# Mini-ribonuclease 3 and a helical minibinder, mutation by mutation

A tyrosine stands out on this surface: a broad aromatic ring on a helix, with small alanines and greasy isoleucines for neighbors and acidic side chains close by. It belongs to Mini-ribonuclease 3 from Cyanobacteriota, the target here.

Target sequence: MPNKKIDLGPAKQIPSESPPESNSRETNEVVNVRETPSLTKIPQSSLKQISPVSLAYIGDAIYELHVRTHYLLPHRKIADHHHQVVKQVRAESQAEHLQSIYSILTEEEKTWVKRGRNSVNKSPRKLAPGIYQQATGFETLLGYLYIANPSRLDHILNQIKI

That residue is the target's Tyr57. Nothing in this document has been measured at the bench; the structures and the outcomes alike are computed.

The starting design is a 72-residue minibinder.

Starting sequence: MSDDDYANFPEAFLIGIEAMMEEIRELRKAGDPEELEKAIKEFIDFINTKGDEFQKFRKERFEKRYDDDDDQ

In silico complex, binder last:
């Protein structure tokens, strides 16, 4: 393999987050992934190629599964458990949950929230201003964590009171 | 009618994602960087393609949840 030249030079310390020169390194595609903490994971430069609304679709699935599972225990009540699920998956509930956990998010996670918020541009008028964008940011974060750091995803979901 | 929505509920999508992530993990263990990079690009493309397919369904899902409660 041509990764003999692992000289990406991402020093042991982070010189500065994601310098814009990653595109100027010639063989970036091959050896660029040897950053120590995420070397065996999908690189951030690759994850940023995923559209935020696509991550939000993943996050929508993950969050609904979490909510549905929560309301199955202790036992399915009346068959209306789906109404409780719908209440929790509404944009307002998701926006509230994002607000409740925002202070424990890392800077990188906050960046993904912003990308998700900015990825939708025709929010439904019936929603209060920004609610749809906040819900989309919440789901983008969850979709990102599902792919990039499942342990962190589990921690975040456990901080959400549903 | 919503049977198609249940069939498209993201279970199958999540299963596909899990399978591709497992393939990526195995390629990392095997130390095959060319196949690893190829698998990562295929994974990203899969996600973006499915996201595009479902983007309109996602917006409709949010709107219907909101309409059904109070807002018409």
């Amino acid at each position: 393999m041509p990764n003999k030249k692992i000289d990406l030079g991402p020093a042991k310390q982070i010189p500065s987050e994601s310098p814009p020169e990653s595109n100027s390194r010639e063989t970036n595609e091959v050896v660029n992934v040897r950053e120590t903490p995420s070397l065996t994971k999908i690189p951030q430069s690759s994850l940023k190629q995923i559209s935020p609304v696509s991550l939000a679709y993943i996050g929508d699935a993950i969050y609904e599964l979490h909510v549905r599972t929560h309301y199955l225990l202790p036992h399915r009540k009346i068959a209306d458990h789906h109404h409780q699920v719908v209440k929790q998956v509404r944009a307002e509930s998701q926006a509230e949950h994002l607000q409740s956990i925002y202070s424990i998010l890392t800077e990188e996670e906050k960046t993904w929230v912003k990308r998700g918020r900015n990825s939708v541009n025709k929010s439904p008028r019936k929603l209060a201003p920004g609610i749809y964008q906040q819900a989309t940011g919440f789901e983008t974060l969850l979709g990102y964590l599902y792919i990039a750091n499942p342990s962190r995803l589990d921690h975040i979901l456990n901080q959400i009171k549903i | 009618m919503s049977d198609d929505d249940y069939a498209n509920f993201p279970e199958a999508f999540l299963i596909g994602i899990e399978a591709m992530m497992e393939e990526i993990r195995e390629l990392r263990k095997a130390g095959d960087p060319e196949e690893l990079e190829k698998a990562i690009k295929e994974f990203i493309d899969f996600i973006n393609t499915k996201g595009d397919e479902f983007q309109k369904f996602r917006k409709e899902r949010f709107e219907k949840r909101y309409d059904d409660d109070d807002d018409q």

Three of its helices meet the target. Helix 2 lays Phe13, Leu14 and Ile17 along the target's Tyr57, Ile58, Ala61 and Ile62. Helix 3 sets Phe43, Ile44 and Ile47 against the stretch from Ile42 to Ser54. Helix 4 mixes aromatic residues with arginines that face the target's Asp60, Glu64 and Glu139. Each design below is compared with the working design, the best one so far.

## E11F

Glu11 lies on the binder's helix 2 and has no steady contact with the target. The mutation replaces its charge with an aromatic ring.

Computed binding goes up, and E11F joins the working design. Phe11 now rests against the target's Ala61, Glu64 and Leu65. The likely reason is that a hydrophobic ring suits Ala61 and Leu65 better than a charged side chain does.

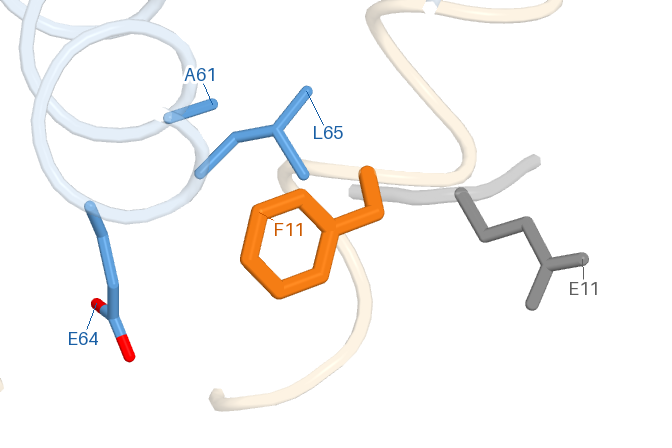
E11F, with the old side chain in gray, the new one in orange and the target's Ala61, Glu64 and Leu65 in blue. Only one of the repeated predictions is pictured each time, with dashes for its possible hydrogen bonds; the text follows the consensus of the predictions, so the two can differ.

## E18P

Further along helix 2, Glu18 hydrogen-bonds to the target's Tyr146 and lies against its ring. The mutation puts proline there.

This design underperforms the working design in silico, so Glu18 stays. Pro18 keeps only a glancing contact with Tyr146, and Phe11 loses its hold on Ala61 and Leu65. Proline cannot make that side-chain hydrogen bond and fits poorly inside a helix, which probably explains the drop.

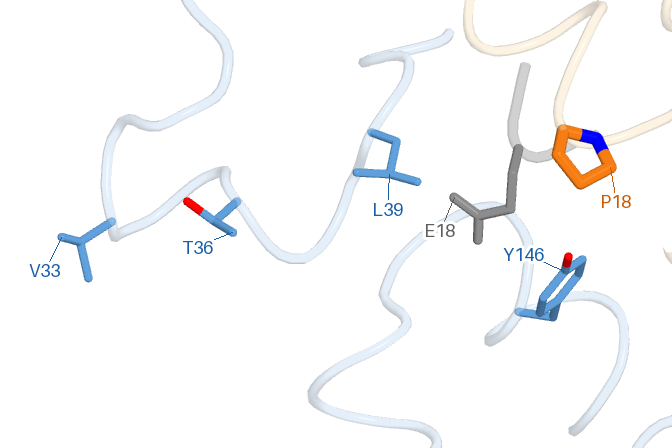
E18P, shown with the target's Val33, Thr36, Leu39 and Tyr146.

## L14W/E22Y/D67Q

Leu14 on helix 2 touches the target's Ala61, Ile62 and Tyr146. Glu22, on the same helix, has no steady contact, and Asp67 on helix 4 only grazes Lys126. All three change together.

In silico, the triple mutant falls short of the working design and is set aside. Trp14 trades Ile62 for Ile58, while Tyr22 and Gln67 find no steady partner. Phe11 again loses Ala61 and Leu65. Perhaps the larger tryptophan crowds its neighbors, but the trial cannot separate the three mutations.

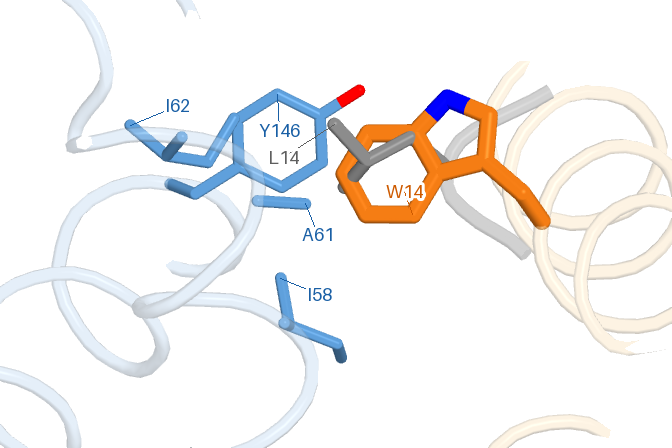
L14W, shown with the target's Ile58, Ala61, Ile62 and Tyr146.

## R28Y/Q55E/D69A

Arg28, on helix 2, lies on the target's Thr40 and hydrogen-bonds to the backbone of Lys41. Gln55 on helix 4 lightly meets Val53, and Asp69 on the same helix forms a salt bridge with Arg90.

The combination outperforms its predecessor in silico and becomes the working design, with Phe11 retained. Tyr28 lies on Lys41. Glu55 reaches Val120 and Tyr132, with a hydrogen bond to the latter. Ala69 gives up the salt bridge. Elsewhere, the binder's Tyr6 gains contact with Tyr57, including a hydrogen bond from its own backbone. The new contacts of Glu55 and Tyr6 may outweigh the lost salt bridge, though no single mutation can take the credit.

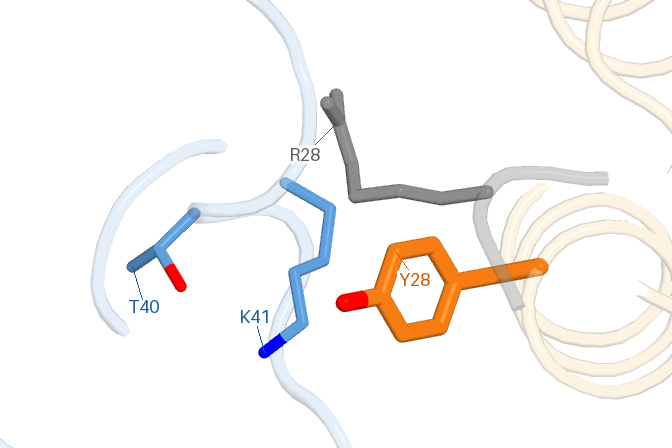
R28Y, shown with the target's Thr40 and Lys41.

## R65Q

Arg65 on helix 4 forms salt bridges with the target's Asp60 and Glu64. Its side chain also hydrogen-bonds to the backbone of Val89 and lies on that residue, while its own backbone hydrogen-bonds to Arg90. Glutamine is polar but uncharged.

Computed binding goes down sharply, and Arg65 is kept. Gln65 still covers Val89 and Arg90, but the salt bridges and hydrogen bonds are gone. The lost positive charge opposite two acids is the probable cause.

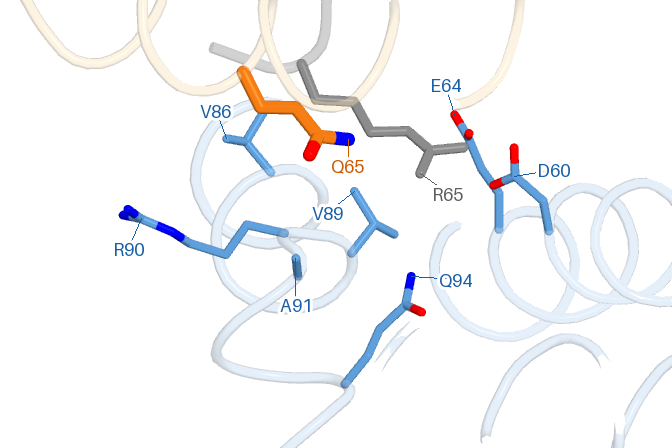
R65Q, shown with the target's Asp60, Glu64, Val86, Val89, Arg90, Ala91 and Gln94.

## F11E/F13R/R65V

Phe11 touches the target's Leu65, Phe13 covers Tyr57 and Ile58, and Arg65 holds the polar network just described. This design makes two aromatic positions charged and one charged position hydrophobic.

It falls far below the working design in predicted binding and is not carried forward. Glu11 still touches Leu65, and Arg13 even gains a salt bridge with Asp60. Val65 rests on Val89 and Arg90 without any salt bridge. Losing charge at position 65 may matter again, but the three effects are entangled.

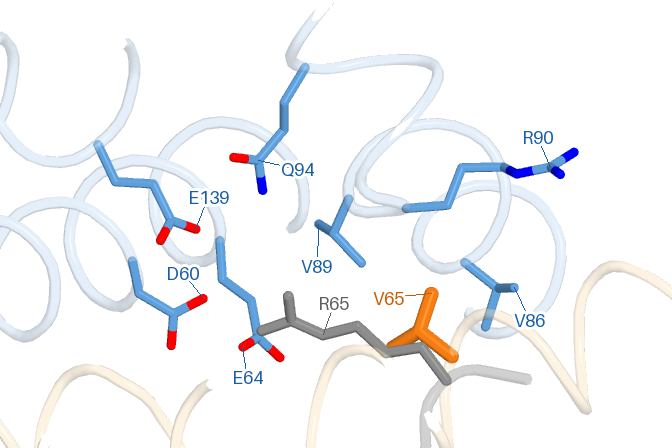
R65V, shown with the target's Asp60, Glu64, Val86, Val89, Arg90, Gln94 and Glu139.

## F54M/F62A/K64R

All three positions are on helix 4. Phe54 lies on the target's Ser54 and Tyr57; Phe62 covers Ala91, Gln94, Tyr132 and Glu139; Lys64 has no steady contact.

The working design outperforms this variant in silico and remains in place. Met54 keeps Tyr57 but not Ser54, Ala62 just brushes Leu127 and Tyr132, and Arg64 remains without a partner. Alanine is probably too small to fill the space of a phenyl ring, although the trial does not isolate that change.

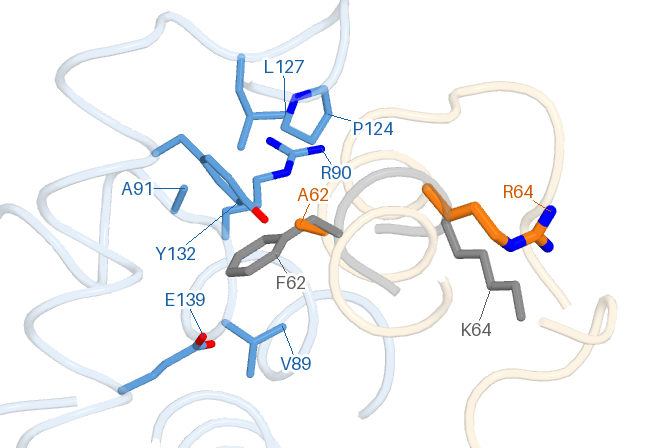
F62A and K64R, shown with the target's Val89, Arg90, Ala91, Pro124, Leu127, Tyr132 and Glu139.

## G51F

Gly51 sits in a binder loop, where it only grazes the target's Val53. Phenylalanine adds a large ring.

Predicted binding drops a long way, so the glycine stays. Phe51 does gain contact with the target's Ser51 and Val53, yet Tyr6 lets go of Tyr57 and Tyr66 loses a hydrogen bond to the backbone of Ala91. The added bulk may disturb the fit elsewhere.

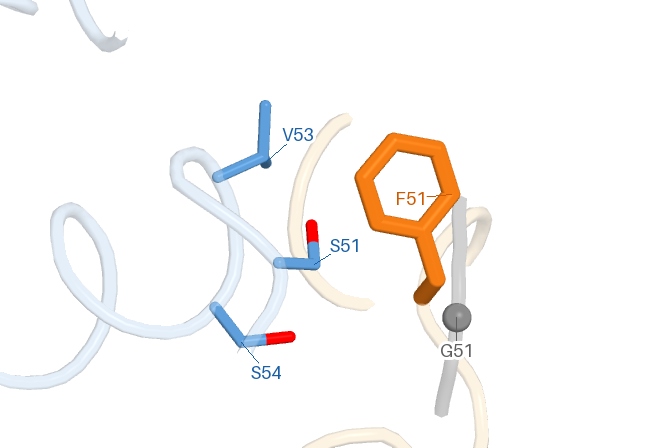
G51F, shown with the target's Ser51, Val53 and Ser54.

## E63Y

Glu63 on helix 4 rests on the target's Pro124. Tyrosine swaps its charge for an aromatic ring.

In silico this single mutation underperforms by a wide margin, and Glu63 remains. Tyr63 still meets Pro124, while Tyr6 loses Tyr57 and Asn48 loses a hydrogen bond to Ser54. Local contacts do not explain so large a fall.

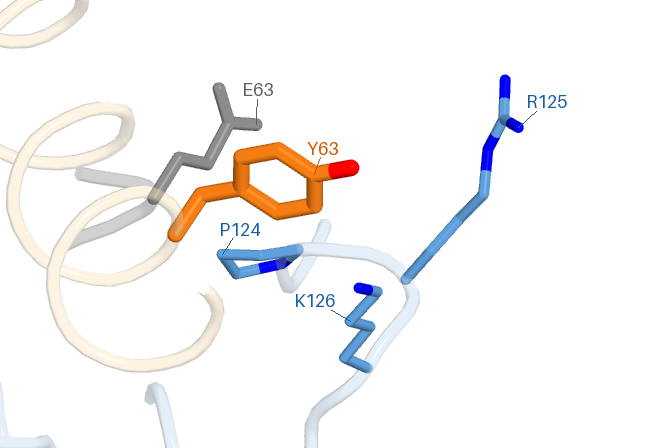
E63Y, shown with the target's Pro124, Arg125 and Lys126.

## I44R/R58N/Y66F

Ile44 on helix 3 touches the target's Gln49 and Ile50. On helix 4, Arg58 lies on Ala56, Tyr57 and Thr136, hydrogen-bonds to Tyr132 and Thr136, and pairs with Glu139. Tyr66 spans Arg90, Glu92, Lys126 and Leu127, with hydrogen bonds to Glu92 and the backbone of Ala91.

Computed binding collapses relative to the working design, which is unchanged. The model gives no dependable placement for the variant, so its new contacts cannot be read. Asparagine's lack of charge opposite Glu139 may contribute, but the mutations cannot be separated.

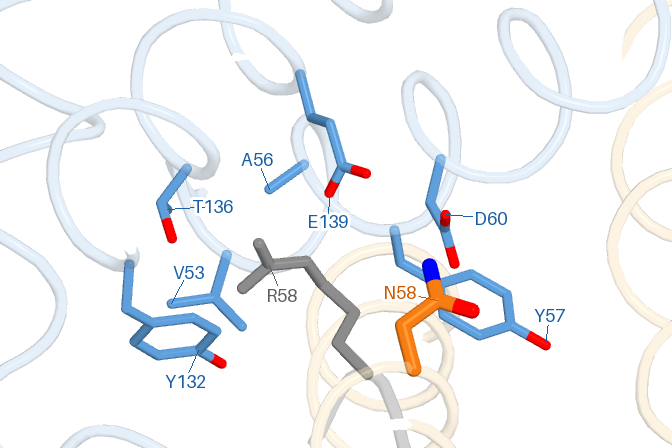
R58N, laid onto the earlier design's pose, with the target's Val53, Ala56, Tyr57, Asp60, Tyr132, Thr136 and Glu139.

## R58K

Here Arg58 changes alone, to lysine, which keeps the positive charge.

Even so, the design is far weaker by prediction, and the arginine stays. Lys58 retains Tyr57 and the salt bridge with Glu139 but loses the hydrogen bonds to Tyr132 and Thr136, and the whole binder shifts. Charge alone seems insufficient; arginine can form more hydrogen bonds at once.

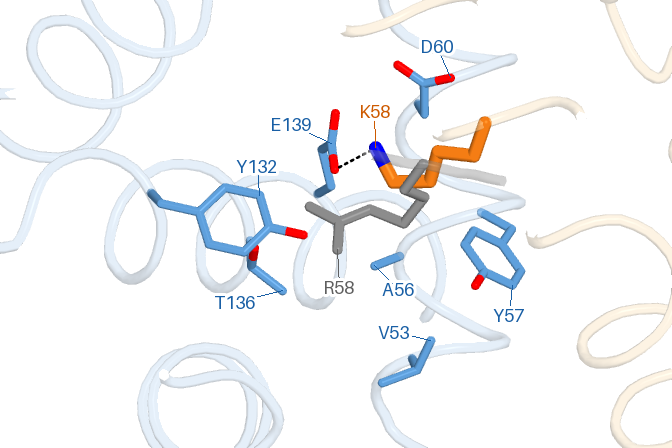
R58K, shown with the target's Val53, Ala56, Tyr57, Asp60, Tyr132, Thr136 and Glu139.

## R65F

Arg65, with its links to Asp60, Glu64, Val89 and Arg90, now gives way to a large aromatic residue.

The result is again a steep fall in computed binding, and Arg65 is retained. Phe65 covers Val86, Val89 and Arg90, but cannot replace the salt bridges. Extra hydrophobic contact apparently does not compensate for the missing charge.

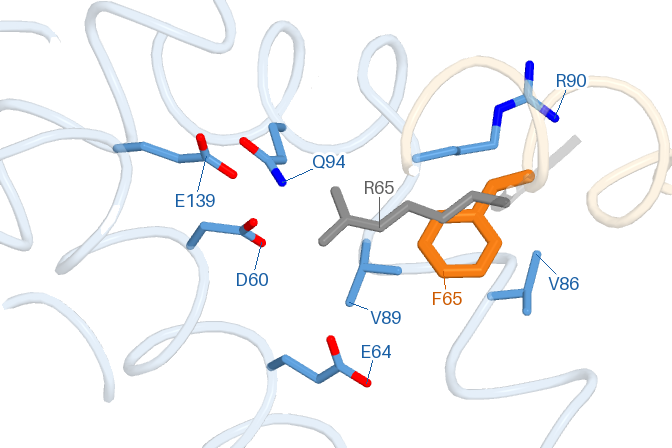
R65F, shown with the target's Asp60, Glu64, Val86, Val89, Arg90, Gln94 and Glu139.

## K29M/I44Y/K59D

Lys29 on helix 2 has no steady contact. Ile44 touches Gln49 and Ile50, and Lys59 on helix 4 hydrogen-bonds to the backbone of Lys122 while lying on Pro124 and Tyr132.

The triple mutant is much worse than the working design in silico and goes no further. Met29 reaches Pro37, and Tyr44 adds Ser46, including a hydrogen bond to its backbone. Asp59 keeps only a hydrogen bond to Tyr132, and the binder shifts. Reversing the charge at position 59, near Lys122, may hurt, but this remains a joint result.

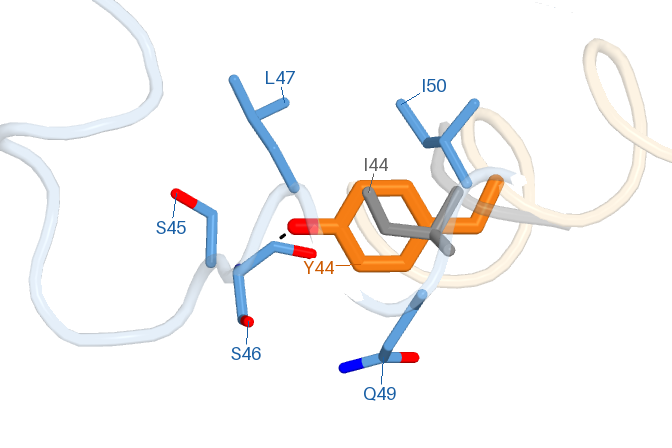
I44Y, shown with the target's Ser45, Ser46, Leu47, Gln49 and Ile50.

## R58I

Isoleucine at position 58 removes both the charge and the hydrogen-bonding groups of Arg58.

Predicted binding suffers heavily, leaving the working design as it was. Ile58 still touches Ala56 and Tyr57, but nothing replaces its bonds to Tyr132, Thr136 and Glu139. A purely hydrophobic side chain probably leaves these polar partners unsatisfied.

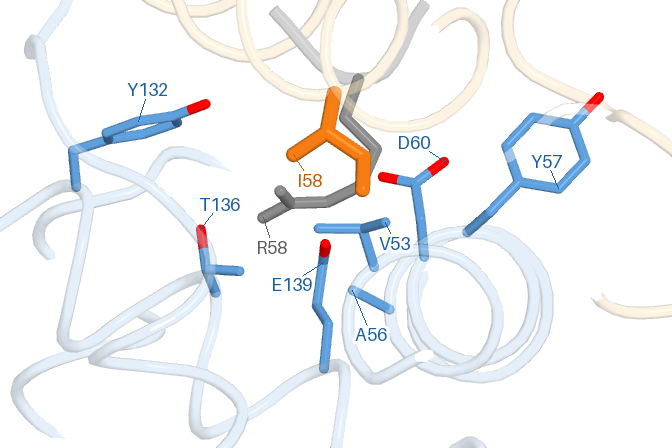
R58I, shown with the target's Val53, Ala56, Tyr57, Asp60, Tyr132, Thr136 and Glu139.

## R58M

Methionine is long and flexible like arginine, but uncharged.

This design too trails far behind in silico, and Arg58 persists. Met58 lies on Tyr57 and Asp60, without the former hydrogen bonds or salt bridge. Length without polarity does not seem to be enough.

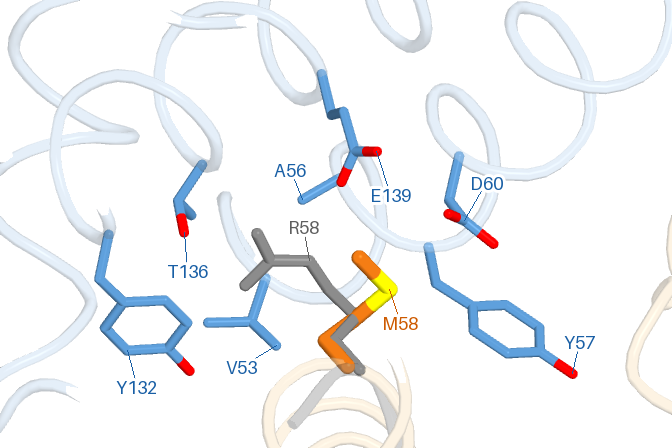
R58M, shown with the target's Val53, Ala56, Tyr57, Asp60, Tyr132, Thr136 and Glu139.

## Y6S

Tyr6, on helix 1, lies on the target's Tyr57 and hydrogen-bonds to it through its own backbone. Serine is much smaller.

Computed binding goes down, and Tyr6 is kept. Ser6 has no steady contact with the target, although Phe9 moves onto Tyr57. The lost aromatic surface is a likely reason.

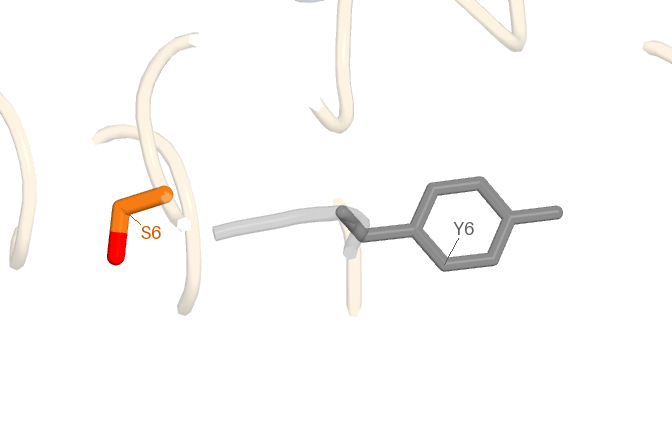
Y6S, with the old binder laid onto the new pose and no target residue close enough to be drawn.

## P10W/F13W/K64V

On helix 2, Pro10 touches the target's Tyr57 and Ala61, and Phe13 covers Tyr57 and Ile58. Lys64 on helix 4 has no steady contact.

The working design stands, because this variant is far worse by prediction. Trp10 keeps only Ala61, Trp13 merely skims Tyr57, Val64 touches nothing steadily, and the binder shifts. Two bulkier rings may not fit here, though the mutations were tested only together.

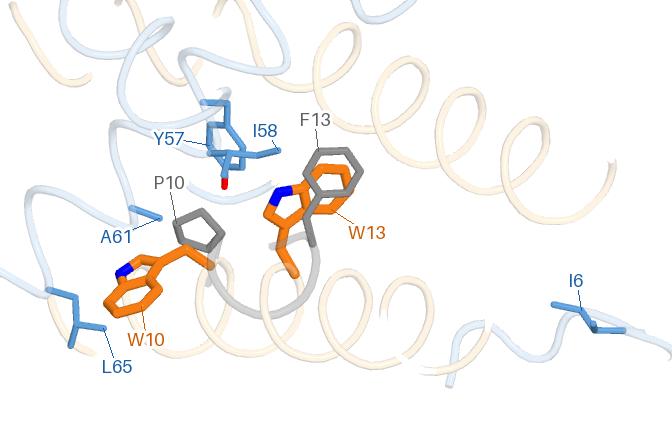
P10W and F13W, shown with the target's Ile6, Tyr57, Ile58, Ala61 and Leu65.

## F11D

Phe11 rests on the target's Leu65. Aspartate is smaller and negatively charged.

In silico, F11D underperforms the working design and is not adopted. Asp11 has no steady contact, and Tyr6 loses Tyr57. A charged side chain probably suits Leu65 poorly, especially with Glu64 nearby.

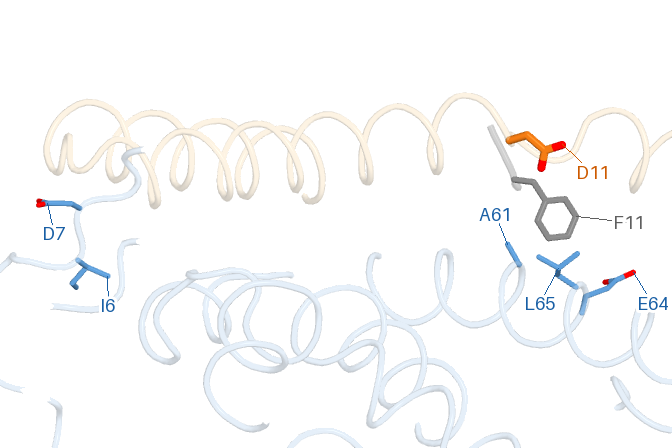
F11D, shown with the target's Ile6, Asp7, Ala61, Glu64 and Leu65.

## The final design

The best design overall carries E11F and R28Y/Q55E/D69A. Its computed binding is far better than that of the starting design.

Final sequence: MSDDDYANFPFAFLIGIEAMMEEIRELYKAGDPEELEKAIKEFIDFINTKGDEFEKFRKERFEKRYDDADDQ

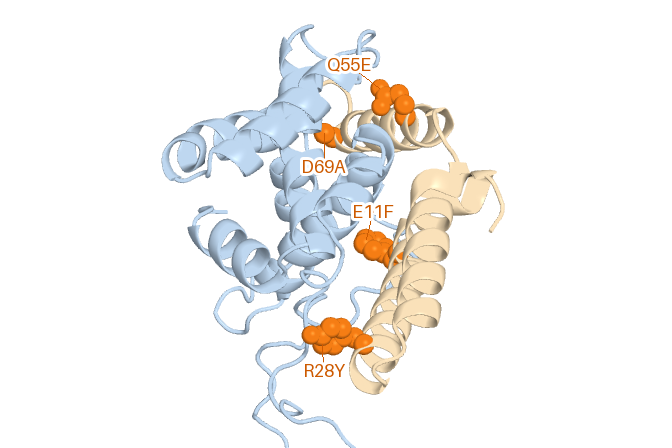
The whole final complex, with the target in pale blue, the binder in pale orange and the side chains that differ from the start as orange spheres.

## What this target wants from a binder

The predictions favor arginine at binder positions 58 and 65. Arg58 serves Tyr132, Thr136 and Glu139 together, and lysine, isoleucine and methionine each fare far worse. Arg65 answers Asp60 and Glu64; neither glutamine nor phenylalanine replaces it.

Around Tyr57, Ala61 and Leu65, they favor hydrophobic and aromatic side chains. Phe11 improves on glutamate and outperforms aspartate, and Tyr6 outperforms serine. Phe13, Leu14, Ile44 and Phe62 also cover the surface, but their replacements came only in combinations, so their individual worth is less certain. The same caution applies to Tyr28, Glu55 and Ala69, which improved the design as a group.

The predictions also favor keeping Glu18 near Tyr146, Gly51 in its loop and Glu63 beside Pro124. What to avoid is proline at position 18, bulk at position 51, and the assumption that more contact means better binding: Phe51 and Phe65 both gain neighbors, yet both designs are predicted to bind far less well.